# Nanobody design against a mycolicibacterial nuclear transport factor 2 family protein

The target is a nuclear transport factor 2 family protein from Mycolicibacterium, possibly a single domain of it: MHRQAGVPAAQSEIETFVAGWAQFWAAPGDASGVHDLVTDEVILNWPGATEPIRGRDAYAERLGAAVQLIPDLTLSVVDFAHRDGLLMLAWEARGTIGGELRRWPGVDRFRLHGTRSAETTVVFDTGAVAPAAPSPRR

The starting nanobody, numbered sequentially along its chain: QVQLQESGGGLVQAGGSLRLSCAASGTIFDLAYAGWYRQAPGKEREFVATIDAFDGLLYADSVKGRFTISRDNAKNTVYLQMNSLKPEDTAVYYCAVKDASSRRGIYWGQGTQVTVSS

Co-folded model of the target and the binder:
């Protein structure tokens, strides 16, 4: 059979992934459920990191660290658009930081293989989740 | 410990309507996510509609404008209003829920048959 590797995800596969992503982030727990959303060889590009994170377990470990820092962290889908297996998903996060409930937006870029991400790039302003920033010089 | 009971399925003519209900029993303290999925014979289960704790909604393109998901948190019940039904909507419909306070992942119902005749 001459089927091309990397055939773009169909509309139904995109919708399946987005639904799974929404399900995971509604109550991420220890983040191990992200295993169902990514390929074995997934690449994760995290904001500010100089090197990608590789592999399903390392991906889950990074998300687990985020949940440990913000135990009530949830994300919701705001909107998404896709073309040729490339998915851009806009989200809103909520979590308690320094005793205050905060909300901040972000975008994930996914390269999908079937219903799983093969590469995820996370984009958000990391200042939104930092502890109190140092005061600027007066 | 959580059991989901779907109801409201059945046989209906094309263009007709059905309302599915999914009542959760057992220990659910805080409904984080609920959804409806369907599976036609010989096909994979597919997403239909979901609602999260903040009333964020997702619909499959194939049902947008015809189906409406809603919930009643006091009754731990999720609904799917299905209008303008087509023969292509024939499937077993499954309810799925996730409790924010549980590490148990997602709970699935046993399914209810919807059959749309032409």
């Amino acid at each position: 059979m001459h089927r091309q590797a990397g055939v773009p995800a169909a509309q139904s596969e995109i919708e399946t992934f987005v639904a799974g992503w929404a399900q995971f982030w509604a109550a991420p727990g220890d983040a191990s459920g992200v295993h169902d959303l990514v390929t074995d060889e997934v690449i994760l590009n995290w904001p500010g990191a100089t090197e990608p994170i590789r592999g399903r377990d390392a991906y889950a470990e990074r998300l687990g660290a985020a949940v440990q820092l913000i135990p009530d962290l949830t994300l919701s889908v705001v909107d998404f658009a896709h073309r040729d297996g490339l998915l851009m998903l806009a989200w809103e996060a909520r979590g308690t930081i320094g005793g205050e409930l905060r909300r901040w937006p972000g975008v994930d870029r996914f390269r999908l293989h079937g219903t799983r991400s093969a590469e995820t790039t996370v984009v958000f302003d990391t200042g939104a989740v930092a502890p109190a920033a140092p005061s600027p010089r007066r | 410990q959580v059991q989901l009971q779907e109801s409201g399925g059945g046989l209906v003519q094309a263009g007709g309507s059905l309302r599915l209900s999914c009542a959760a029993s057992g220990t659910i303290f805080d409904l984080a996510y609920a959804g409806w999925y369907r599976q036609a014979p010989g096909k994979e289960r597919e997403f239909v509609a979901t609602i999260d704790a903040f009333d964020g909604l997702l619909y499959a393109d194939s049902v947008k404008g015809r189906f409406t998901i809603s919930r009643d948190n006091a009754k731990n019940t999720v609904y799917l209003q299905m209008n303008s039904l087509k023969p292509e909507d024939t499937a077993v419909y499954y309810c799925a829920v996730k409790d924010a306070s549980s590490r148990r992942g997602i709970y699935w119902g046993q399914g209810t048959q919807v059959t749309v005749s032409s």

All structures here are computed, so every effect on binding is a prediction rather than a measurement.

Trial 1. Y33H/L58I/K98D ranks far lower than the starting design and is dropped. The variant has no reliable modelled pose. In the starting binder, Tyr33 in CDR1 rests on the target's helical Ala22, Gln23 and Ala26, while Leu58 in CDR2 covers target Val18 and Val77. Lys98 in CDR3 hydrogen-bonds to the backbone of target Gln23 and Ala27. Aspartate cannot donate such bonds, which makes K98D a plausible cause, though the three changes cannot be separated.

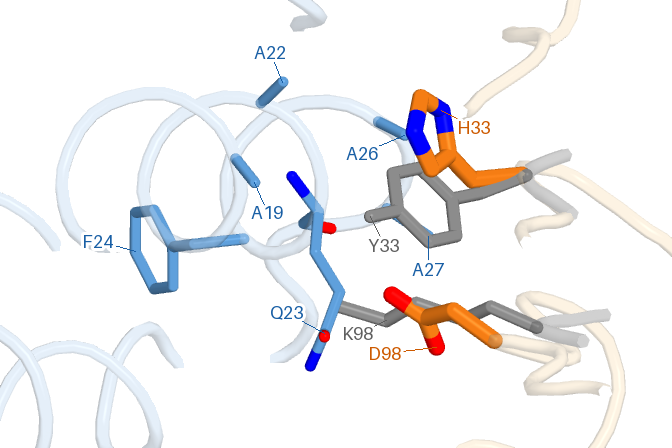
Y33H/K98D overlaid on the earlier pose near target Ala22, Gln23, Ala26 and Ala27, with old side chains gray, new ones orange and target residues blue. In every panel, a dashed line is a polar contact in that particular model; some don't hold up in repeat predictions, and the text doesn't count them.

Trial 2. Y33F is predicted to boost binding and becomes the best design so far. The binder's Phe33 lies against the same target residues as the tyrosine did: Ala22, Gln23 and Ala26. This alanine-rich patch probably suits a plain aromatic ring, with little use for a hydroxyl that is costly to take out of water.

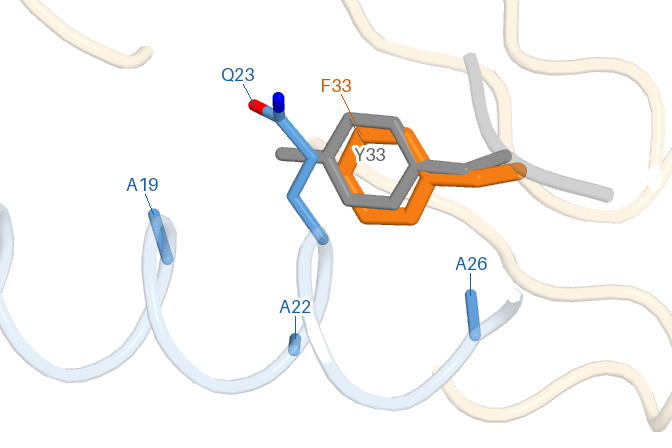
Y33F beside target Ala22, Gln23 and Ala26.

Trial 3. With F54Y/L58V/I106L, predicted affinity rises, and all three changes are kept. Each binder position retains its partners. Tyr54 in CDR2 lies against target Arg94, Val58 against Val18 and Val77, and Leu106 in CDR3 against Gln23. These conservative swaps may refine the fit, but the contacts do not show which one helps.

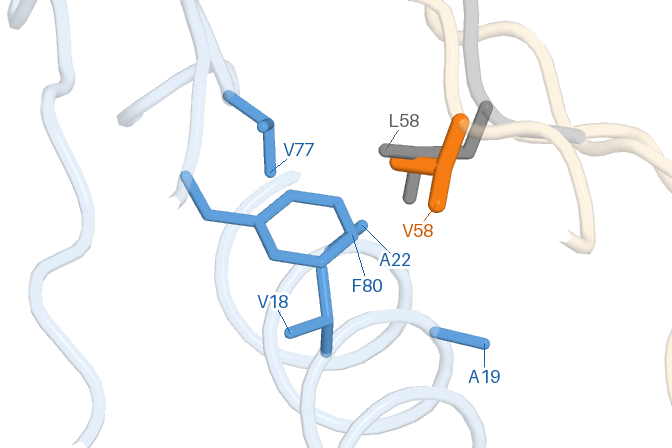
L58V near target Val18 and Val77.

Trial 4. R104G ranks about level with the best design so far and is not adopted. The binder's Arg104 in CDR3 makes a backbone hydrogen bond with target Gln23 and touches target Gly33, whereas glycine only grazes Gln23. Those contacts appear to contribute little.

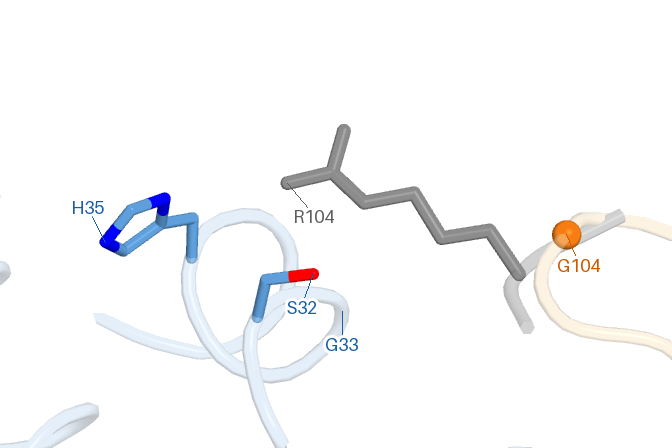
R104G near target Ser32, Gly33 and His35.

Trial 5. L57R/D99T/L106I is expected to be a weaker binder, so it is set aside. Binder position 57 loses a faint contact with target Val77, position 99 still brushes Ala27, and position 106 still sits against Gln23. Such small differences do not explain the decline. Returning to isoleucine at 106 could matter, as could the altered charge.

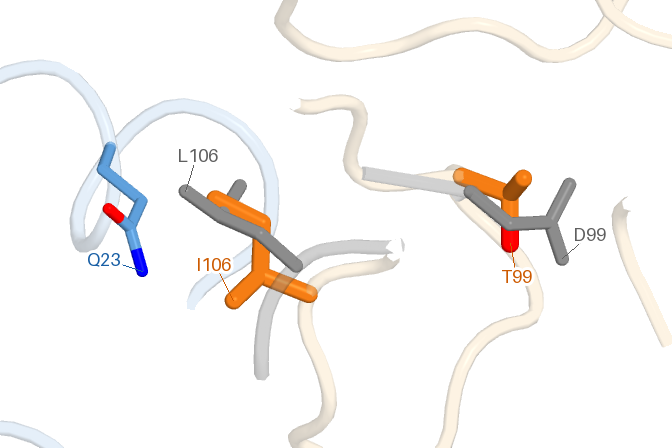
L106I/D99T, with target Gln23.

Trial 6. G56S ranks higher and is carried forward. The binder's Gly56 in CDR2 only skims target Ser76 and Val77, but serine forms a hydrogen bond to the backbone of Val77. A small polar side chain likely helps by securing the loop to this strand without adding much bulk.

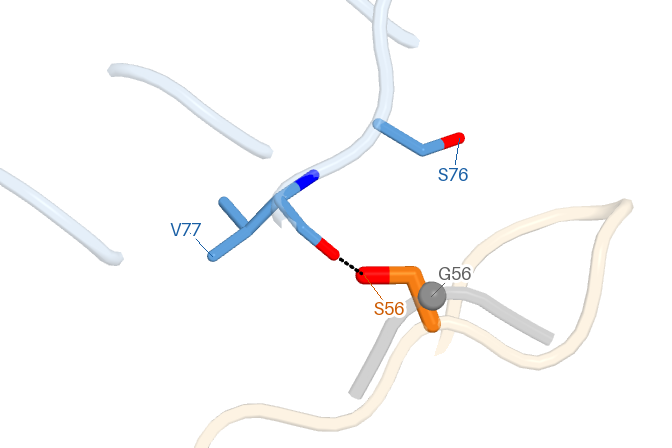
G56S beside target Ser76 and Val77.

Trial 7. Y54E sends predicted affinity sharply down, and tyrosine stays. Glutamate might seem a natural partner for target Arg94, yet no dependable pose emerges. The binder's Tyr54 offers the arginine a broad, flat ring, and that packing appears to be worth more than an opposite charge.

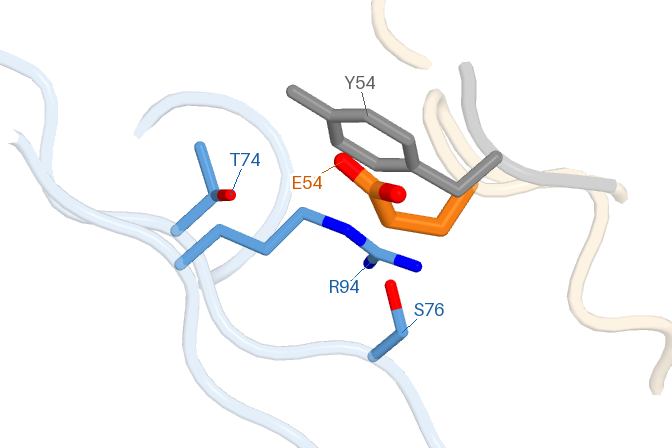
Y54E overlaid on the earlier pose near target Thr74, Ser76 and Arg94.

Trial 8. D52Y is predicted to diminish binding greatly and is rejected. The binder's Asp52 in CDR2 hydrogen-bonds to target Ser76, while the tyrosine variant cannot be placed with confidence. The large ring probably both forfeits that bond and crowds the space between the target's helix and strand.

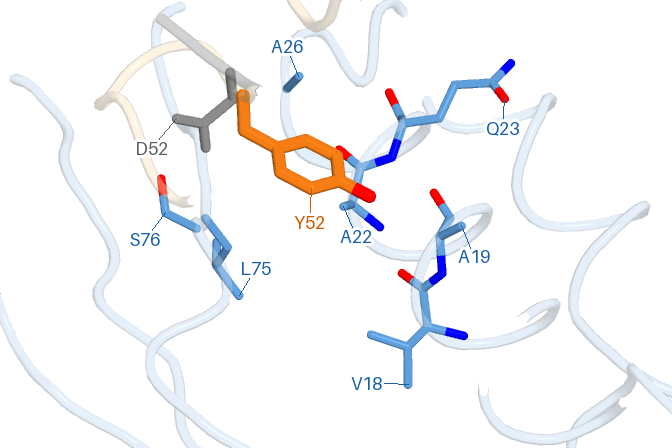
D52Y overlaid on the earlier pose near target Ala22, Leu75 and Ser76.

Trial 9. A32M/Y54P/D99K ranks far below the best design so far and is discarded, with no convincing pose. Methionine adds bulk where the binder's Ala32 in CDR1 meets target Ala26. Proline removes the ring against target Arg94 and constrains CDR2, and lysine reverses a charge near target Ala27. Losing the ring fits trial 7, but any of the three could contribute.

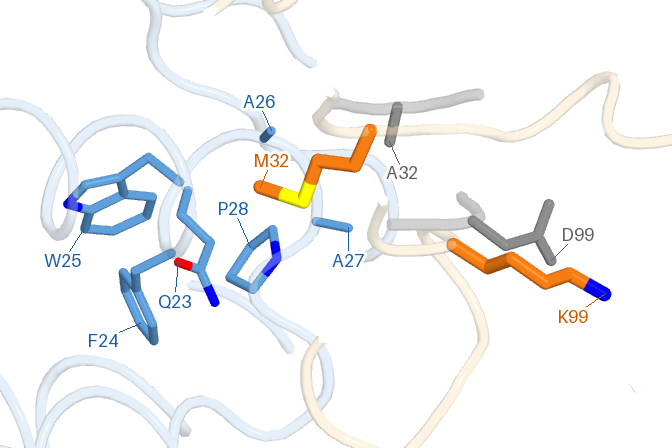
A32M/D99K overlaid on the earlier pose near target Ala26, Ala27 and Pro28.

Trial 10. D30T/L57T/D99L leaves predicted affinity essentially unchanged and is not kept. Binder positions 30 and 57 have no lasting contact with the target before or after, and position 99 just reaches target Ala27 in both cases. These peripheral sites seem to tolerate quite different chemistry.

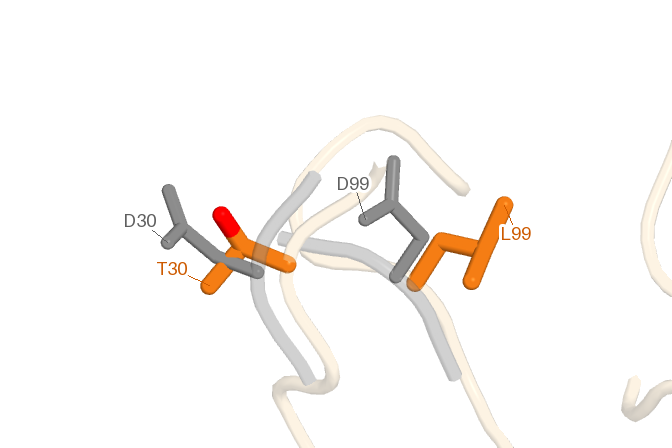
D99L/D30T, with no target residue close enough to be drawn.

Trial 11. F33L is expected to weaken binding, so phenylalanine remains. The binder's Leu33 still meets target Ala22 and Ala26 but loses Gln23. Hydrophobicity alone seems insufficient here, since the wider ring covers more of the helix.

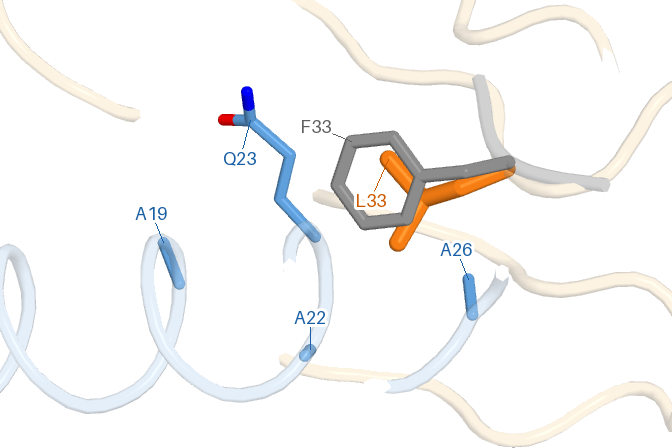
F33L beside target Ala22, Gln23 and Ala26.

Trial 12. For Y54H/K98F/G105F, predicted affinity falls steeply, and none of the changes is retained. The binder's His54 still lies against target Arg94. Phe98 keeps contact with target Ala27 but loses the lysine's hydrogen bonds to the Gln23 and Ala27 backbone, and Phe105 gives up glycine's light touch on Gln23. The missing bonds are the likeliest cause, as lysine's amine suits the free carbonyls at a helix end, but K98F is not tested alone.

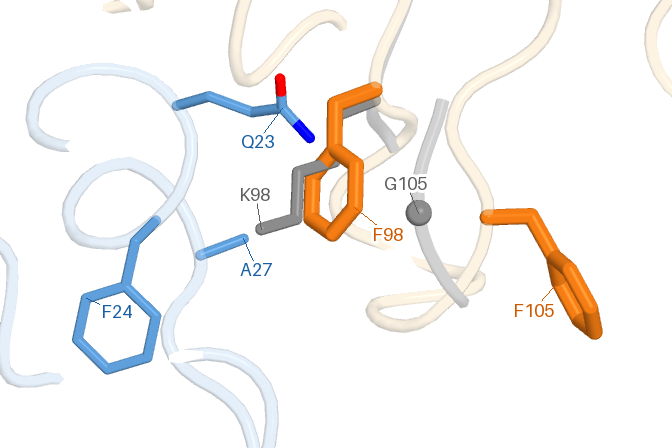
K98F/G105F near target Gln23, Phe24 and Ala27.

Trial 13. F33L/D52S/D99F ranks much lower and is dropped. With no trustworthy pose, its contacts are unknown. F33L alone brings a smaller decline, so the other changes probably add to it. Serine may be too short to replace the binder's Asp52 in bonding to target Ser76, while position 99, near target Ala27, has already tolerated a hydrophobic residue.

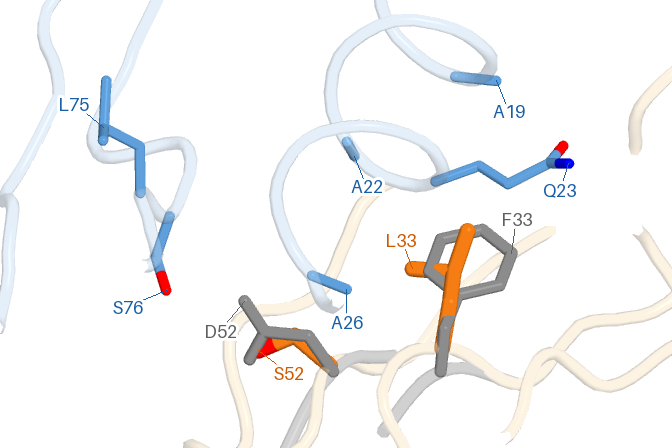
F33L/D52S overlaid on the earlier pose near target Ala22, Gln23, Ala26 and Ser76.

Trial 14. I28D/D52N/R104N is expected to be a far weaker binder and is not taken forward. The variant settles into no clear pose. In the best design so far, neither Ile28 nor Arg104 holds a stable contact with the target. Suspicion therefore falls on the binder's Asp52 and its bond to target Ser76, although the other changes could affect loop shape.

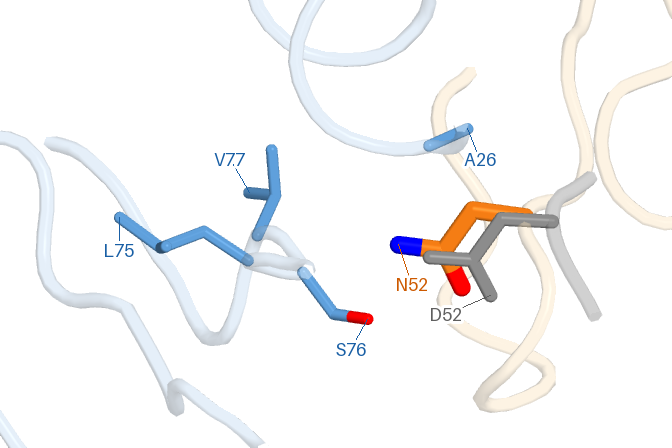
D52N overlaid on the earlier pose near target Leu75, Ser76 and Val77.

Trial 15. A32T/A100P/L106Y lowers predicted affinity substantially and is set aside, again without a reliable pose. The binder's Ala32 and Leu106, which rest on target Ala26 and Gln23 respectively, both become larger and more polar. Proline also restricts CDR3 where Ala100 grazes target Ala27. Crowding or a distorted loop could be responsible.

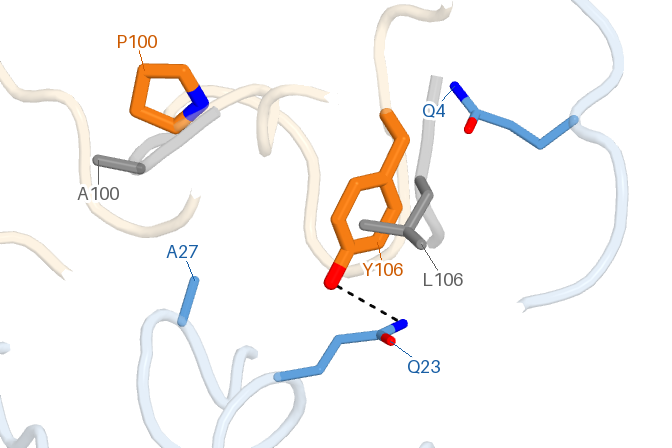
L106Y/A100P near target Gln23 and Ala27.

Trial 16. S56Y ranks far lower, and serine is retained. The binder's Tyr56 gains packing against target Ser76 and Val78 and a hydrogen bond to Glu92, but the bond to the Val77 backbone disappears and the pose shifts. The ring seems to fit only by displacing the nanobody, at a cost its new contacts do not repay.

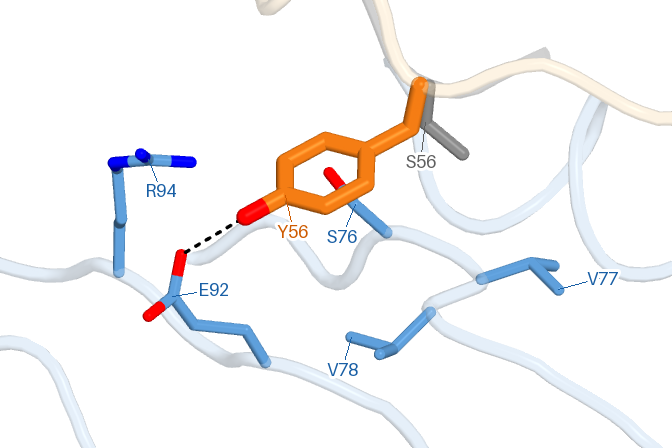
S56Y near target Ser76, Val77, Val78 and Glu92.

Trial 17. F33R/Y54F/G105A is predicted to diminish binding severely and is rejected. No well-defined pose is found. Phe54 packs against target Arg94 in earlier designs, and Ala105 adds only a methyl near target Gln23. The binder's Arg33 is the main suspect, because it would bring a charge onto the nonpolar target Ala22 and Ala26.

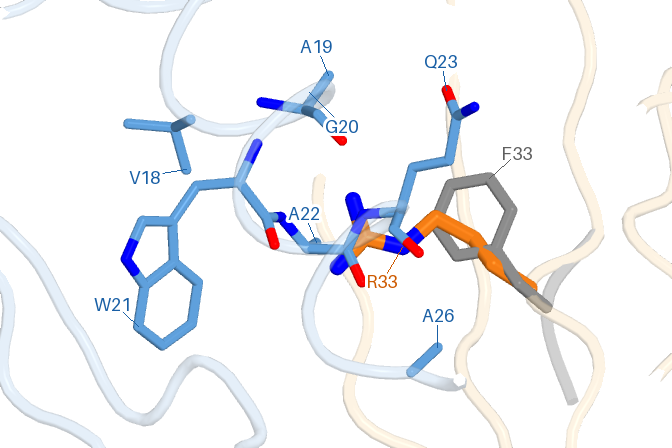
F33R overlaid on the earlier pose near target Ala22, Gln23 and Ala26.

Trial 18. D52N by itself makes predicted affinity fall sharply, so aspartate stays. The pose again becomes uncertain, and this change alone could account for trial 14. Asparagine is nearly the same size, which suggests that the binder needs the carboxylate itself, a strong hydrogen-bond acceptor for target Ser76.

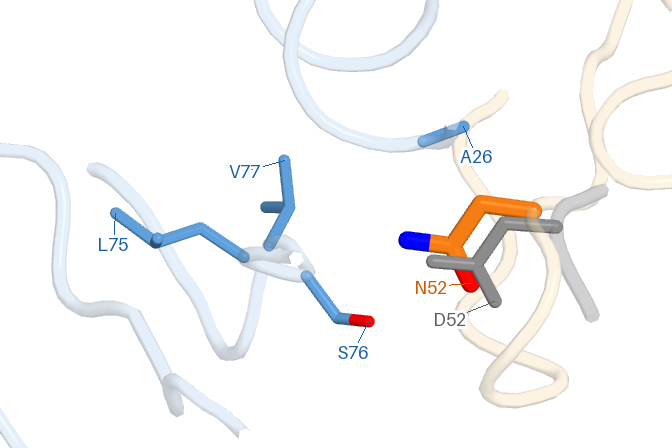
D52N overlaid on the earlier pose near target Leu75, Ser76 and Val77.

The best design overall comes from trial 6 and carries Y33F/F54Y/G56S/L58V/I106L. It ranks far higher than the starting design, and its interface is modelled with confidence.

Its sequence is: QVQLQESGGGLVQAGGSLRLSCAASGTIFDLAFAGWYRQAPGKEREFVATIDAYDSLVYADSVKGRFTISRDNAKNTVYLQMNSLKPEDTAVYYCAVKDASSRRGLYWGQGTQVTVSS

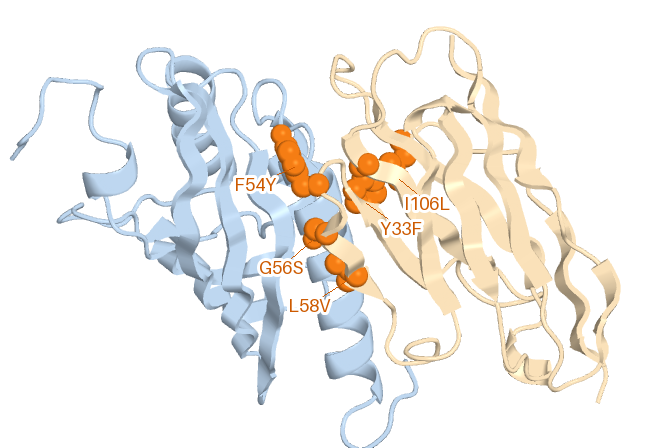
The final complex, with the target pale blue, the binder pale orange and side chains that differ from the start as orange spheres.

On the target's helix, the predictions favor a nonpolar aromatic ring at binder position 33, with phenylalanine ahead of both tyrosine and leucine. Beside it, Ala32 meets target Ala26, Leu106 meets Gln23, and Lys98 bonds to the backbone of Gln23 and Ala27. The evidence for these three binder residues comes only from combined changes. The binder's framework Phe47 packs on target Glu15 and Ala19, and its Asp61 makes a backbone hydrogen bond with Glu15 despite their like charges. Neither is varied here.

Along the target's strands, the predictions favor binder Asp52 for target Ser76, a small hydrogen-bonding serine at 56 for the Val77 backbone, and an aromatic ring at 54 against Arg94. A compact hydrophobic residue at 58 covers target Val18 and Val77. The changes to avoid are replacing Asp52, even with asparagine, adding bulk at 56, trading the ring at 54 for an acid, and probably placing a charge at 33 or removing the amine at 98. Binder positions 30, 57, 99 and 104 accept some substitutions but show no predicted gain.